The target was a DUF3024 domain-containing protein from Micromonosporaceae.

Target sequence: MADTLHRTTRVRVFDRAGPGTPTQKRRTRRPALADERAPEALIHLREALAPRPDTQVMDWMEWPVLWLELLGPDDARSTTPGLLHCGWLRWGSDGDLELRNPTAIVQWLTRWAPAATAAIAE

Starting nanobody, numbered sequentially along the chain: QVQLQESGGGLVQPGGSLRLSCAASGSDFSKLHFGWYRQDPGKGRELVALIARDGNTAYAGSVKGRFTISRDNAKNTVYLEMSSLKPEDTAVYYCNAFRISLYIPRTDFWGQGTQVTVSS

Predicted structure:
Amino acid sequence: MADTLHRTTRVRVFDRAGPGTPTQKRRTRRPALADERAPEALIHLREALAPRPDTQVMDWMEWPVLWLELLGPDDARSTTPGLLHCGWLRWGSDGDLELRNPTAIVQWLTRWAPAATAAIAE
Amino acid sequence: QVQLQESGGGLVQPGGSLRLSCAASGSDFSKLHFGWYRQDPGKGRELVALIARDGNTAYAGSVKGRFTISRDNAKNTVYLEMSSLKPEDTAVYYCNAFRISLYIPRTDFWGQGTQVTVSS
């Protein structure tokens, strides 16, 4: 997880349906709610996605409200963690990790991905 | 403001079953998330299971498939049904209630704990 965040050079934000779920038809592309490369945004994102130092891995049955597609150099996709309602972040096969400061990701979304804030209001 | 009272602990043989209860009072139960934690002397407190206010659940890998968390909003009670118990499940079990969202910091309430002992 930490290595992935360090190597991230671009983030794209998607709603619950994500960038390309198995139930999506290929005829329509899903637009990103935000697409960000600014170094300041990426530095703050790494802080906002930091897990609690003592987090345990859990397995929530909840579907994420947003997906954060992390892209490395040359736009190589590395992973797409999902943001959960209860202050948890889904990291694919690494499981669900509790965020150190869930307010920080809300602040990040408000500043860098304002179109996504409607999805977290609920 | 939220008060939690656990019950249902006791001594059980390996492979046995227990049902823990957590009665909640003092706040709107339907707006709370709940968890069960356990603590063994000489170890830190371990998160075991969570249930969100909408009924979604999460489990630690060590208990998944053996433990079931549930809630009864009409009785303001949360349950932990434990089966296939092992000696390593021996601990004090704590009920936890909390509020959290992406907009506000987590606020936690704790019970006094109930002892579970799994021994032959």

All structures and binding effects described here were computed, and none was measured.

The first variant changed A to S at position 58, I to L at 100 and L to F at 102. In CDR2, A58 had touched target M58 and W60; in CDR3, I100 had touched target C86, and L102 target V106 and I120. The result was a large predicted loss. No reliable pose emerged, and no single change could be blamed.

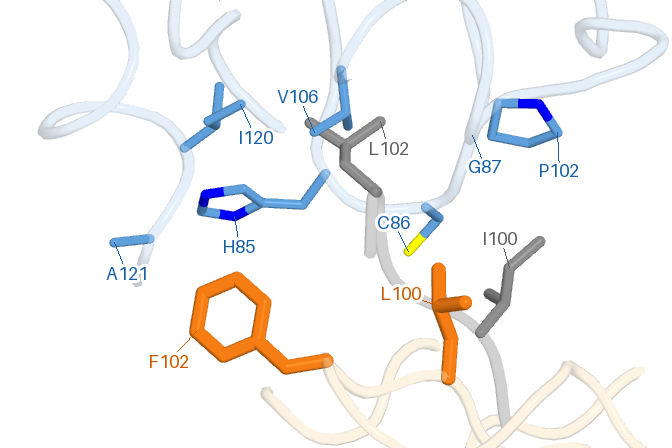
Changes L102F and I100L overlaid on the earlier pose near target C86, V106 and I120, with old side chains gray, new ones orange and target residues blue. The close-ups each come from a single predicted structure, whose polar contacts are dashed; the text goes by what most predictions agree on, which may be fewer bonds.

Next, A to T at position 58 altered only the contact with target M58 and W60. This was expected to hurt. The pose was uncertain, but branched, polar threonine may have fitted poorly where a methyl group sufficed.

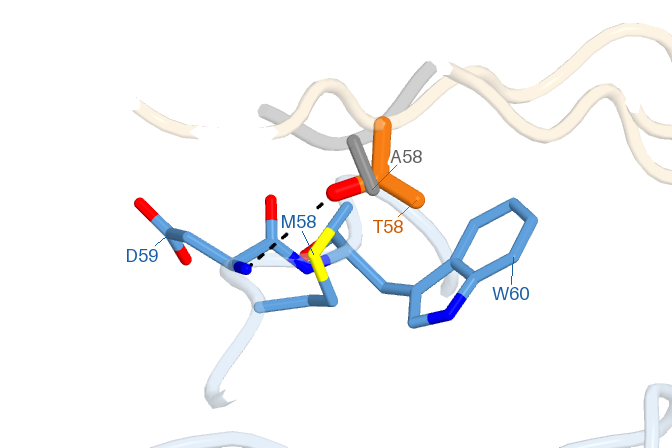
A58T beside target M58, D59 and W60.

H to N at position 33, D to N at 54 and L to F at 102 came together. In CDR1, H33 had contacted target C86; binder D54 had no steady partner, and L102 met target V106 and I120. The combination was computed to be favorable and became the incumbent. Binder N33 only grazed target C86, while F102 added target L83 and I105. The ring plausibly filled this hydrophobic patch better, though its contribution was not isolated.

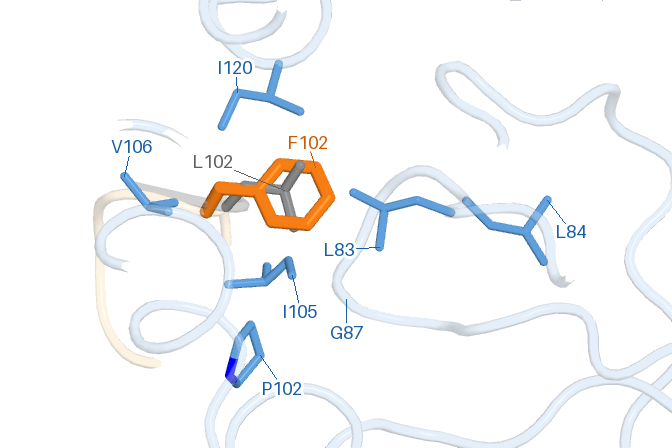
L102F among target L83, I105, V106 and I120.

A to Y at position 58 and Y to I at 59 replaced, respectively, the alanine against target M58 and W60 and a backbone partner of target D59. The pair was predicted to be very harmful. No dependable pose remained, perhaps because tyrosine crowded the alanine's site.

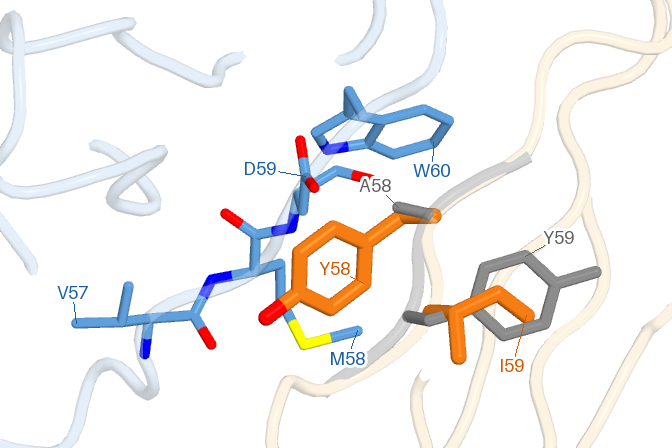
A58Y and Y59I overlaid on the earlier pose by target M58, D59 and W60.

N to L at position 33 and R to Y at 106 altered a faint contact with target C86 and a salt bridge to target E98. A large predicted loss followed. The binder could not be placed reliably, possibly for want of the charge pair.

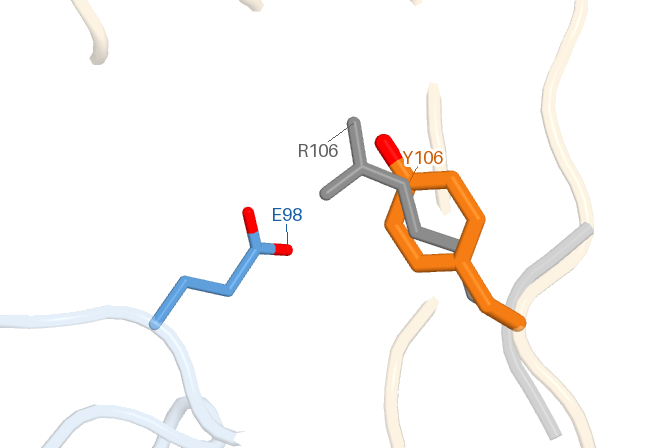
R106Y beside target E98.

Another variant changed T to I at position 57, whose backbone hydrogen-bonded to that of target M61, and S to G at 101, which lacked a steady partner. It was expected to help, and both changes were kept. The backbone bond persisted and binder G101 gained no partner, so the contacts did not explain the gain.

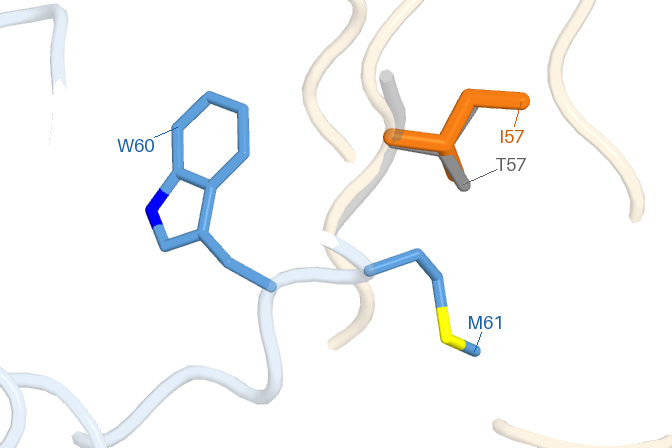
T57I beside target W60 and M61.

L to S at position 50, A to S at 58 and I to M at 100 followed. Binder L50 and A58 had shared target M58 and W60, with L50 also reaching target W88; I100 had met target C86 and P102. The set was computed to be strongly unfavorable. There was no trustworthy pose; small, polar serines probably suited the methionine and tryptophans poorly.

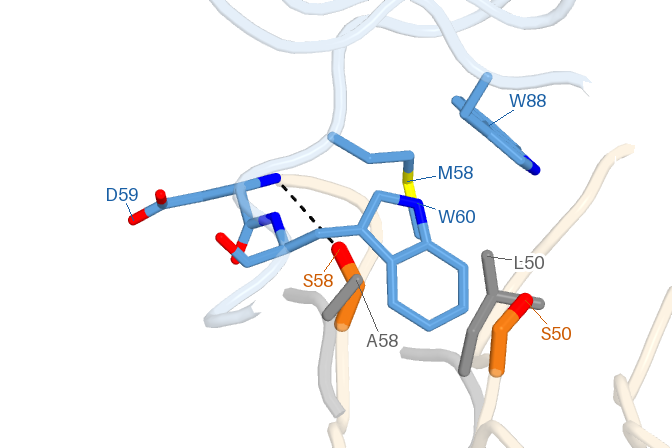
A58S and L50S near target M58, W60 and W88.

A to F at position 52 enlarged a CDR2 residue resting on target W60. It was expected to hurt badly. Binder F52 kept that contact, and both it and N56 reached target H85, so the added bulk may have shifted the loop unfavorably.

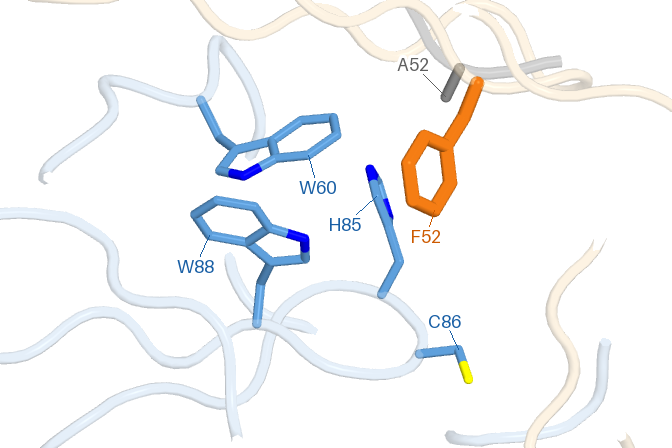
A52F near target W60, H85, C86 and W88.

I to F at position 100 replaced the side chain against target C86 and P102. This was a predicted gain and was carried forward. The ring kept both partners and added target G87, probably because a flat face lay well against the exposed backbone of a glycine.

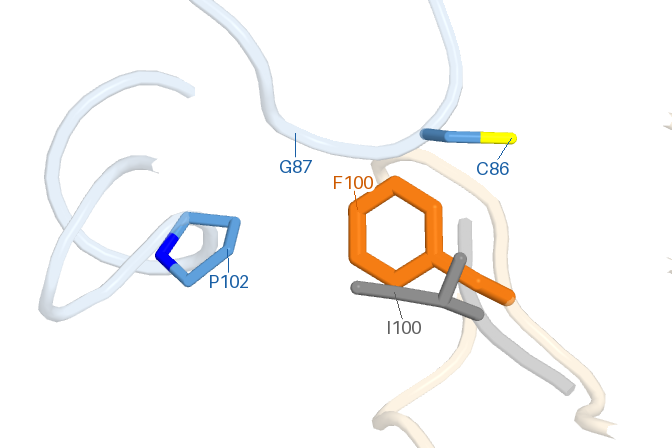
I100F against target C86, G87 and P102.

The next variant changed N to R at position 33, A to V at 52 and G to I at 101. Binder N33 had brushed target C86, A52 had touched target W60, and G101 had no steady contact. The predicted loss was large. Binder R33 settled against target C86 and V52 stayed on target W60, but CDR3 lost contacts with target G87, L83 and I120, suggesting that the larger residues displaced it.

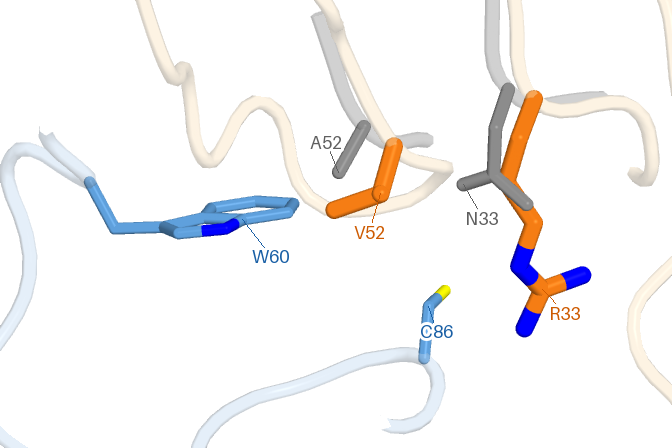
A52V and N33R near target W60 and C86.

I to F at position 57, Y to L at 59 and F to I at 102 were then combined. The first two positions had touched target M61, and F102 target L83, H85, V106 and I120. The variant was predicted to be very harmful. Backbone bonds to target M61 and D59 survived, but binder L59 lost target M61 and I102 retained only target V106. Reduced aromatic packing was a likely cause.

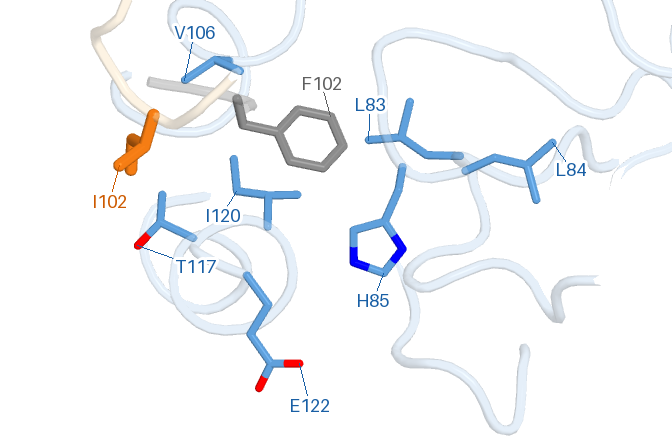
F102I near target L83, H85, V106 and I120.

F to D at position 102 and Y to E at 103 replaced rings that shared target V106 and I120, the former also touching target L83 and H85. This was computed to be highly unfavorable. Neither acid held a steady contact, presumably because burying charge on a hydrophobic surface is costly.

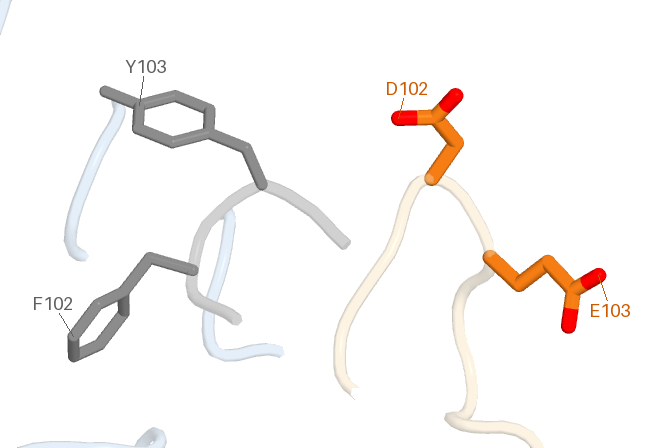
F102D and Y103E, with the old binder overlaid on the new pose and no target residues drawn.

F to V at position 100 and F to I at 102 exchanged the rings on the target's C86 loop and around target V106. They were expected to hurt greatly. Binder V100 lost steady contact, while I102 packed only against target V106 and formed a backbone hydrogen bond to target T103. These shorter, branched residues apparently could not cover the surface.

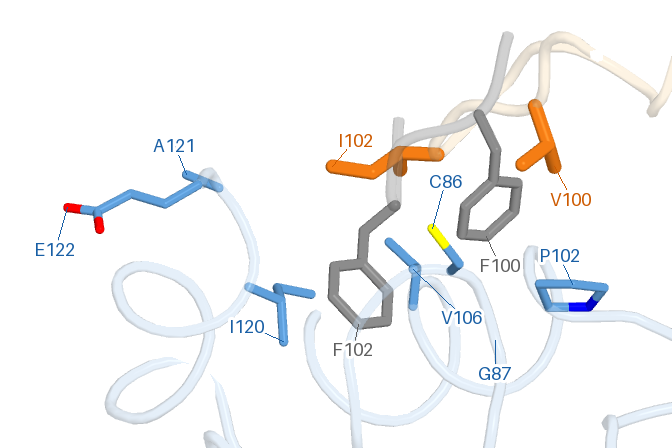
F102I and F100V near target C86, G87, P102, V106 and I120.

A to L at position 52 revisited the contact with target W60. It brought a large predicted loss. Leucine added target C86, but binder L50, F98 and Y103 lost target W88, C86 and I120, respectively. As with phenylalanine, bulk here seemed to disturb the wider fit.

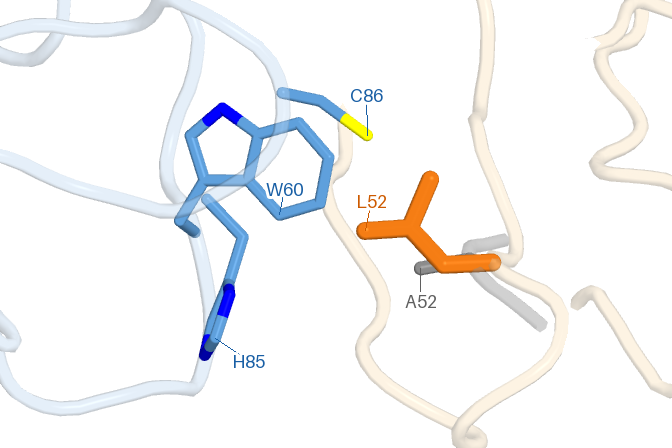
A52L beside target W60, H85 and C86.

F to Y at position 102 added a hydroxyl to the ring touching target L83, H85, V106 and I120. Predicted to be helpful, this variant became the incumbent. Tyrosine lay against target L83, G87, P102, I105, V106 and I120 and hydrogen-bonded to the backbone of target L84 and G87. The hydroxyl likely anchored the ring while preserving its hydrophobic packing.

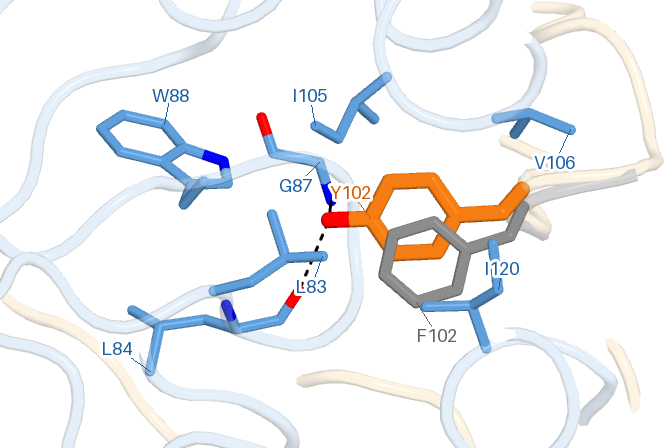
F102Y among target L83, L84, G87, I105, V106 and I120.

F to L at position 100 replaced the ring on target C86, G87 and P102. The change was computed to be strongly unfavorable. Leucine kept only target C86, and binder Y102 lost its bond to target G87, suggesting that F100 had also helped seat the tyrosine.

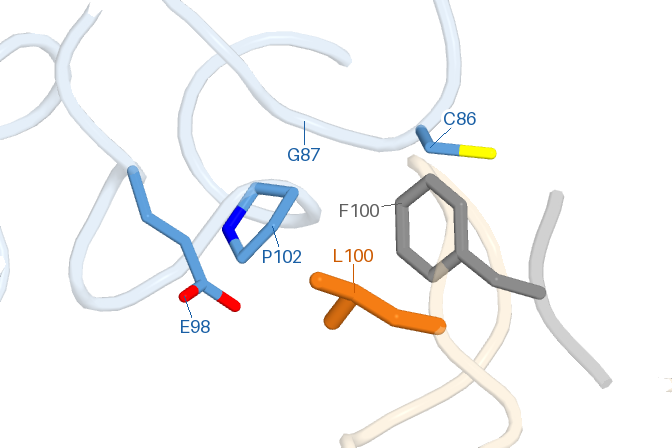
F100L near target C86, G87 and P102.

N to H at position 56, F to Y at 100 and Y to D at 103 came next. Binder N56 had touched target W60 and hydrogen-bonded to target E62; F100 had covered the target's C86 loop, and Y103 target V106, I120 and A121. The predicted loss was large. Binder H56 added target H85 and Y100 bonded to the backbone of target C86, but D103 had no steady partner and Y102 lost its bonds to target L84 and G87. Disruption of CDR3 probably outweighed the additions.

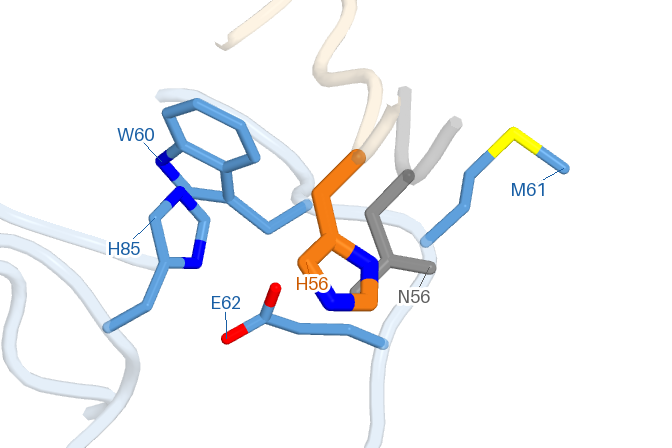
N56H near target W60, E62 and H85.

L to F at position 50, Y to F at 103 and R to P at 106 altered, respectively, packing on target W60 and W88, packing on target V106, I120 and A121, and the salt bridge to target E98. Together they were expected to hurt severely. No reliable pose was available to distinguish crowding from lost charge or a loop constrained by proline.

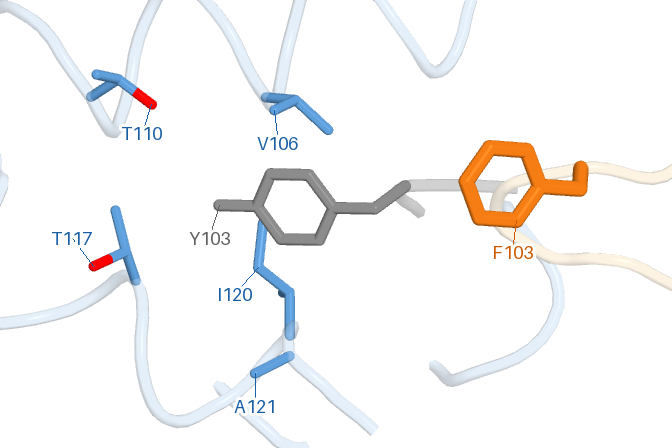
Y103F overlaid on the earlier pose near target V106, I120 and A121.

The best design, a large predicted gain over the start, carried N33, N54, I57, F100, G101 and Y102: QVQLQESGGGLVQPGGSLRLSCAASGSDFSKLNFGWYRQDPGKGRELVALIARNGNIAYAGSVKGRFTISRDNAKNTVYLEMSSLKPEDTAVYYCNAFRFGYYIPRTDFWGQGTQVTVSS

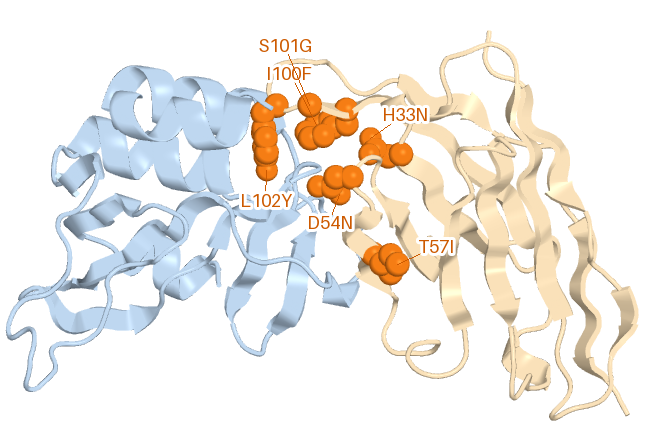
The final complex, with the target pale blue, the binder pale orange and side chains differing from the start as orange spheres.

Overall, the predictions favored an aromatic CDR3: phenylalanine at 100 against target C86, G87 and P102, and tyrosine at 102 to combine hydrophobic packing with bonds to the target backbone. Binder Y103 extended that packing, though it was never changed alone. Around target M58, W60 and W88, the favored design kept leucines at 47 and 50 and small alanines at 52 and 58. Binder positions 57 and 59 paired with the target backbone, while N56, K64 and R106 supplied polar or positive partners for target E62, D59 and E98. The predictions argued against enlarging binder position 52 or 58 and against aliphatic replacements for the rings at 100 and 102. On the weaker evidence of combined changes, they also disfavored acids at 102 or 103 and replacement of binder L50 or R106.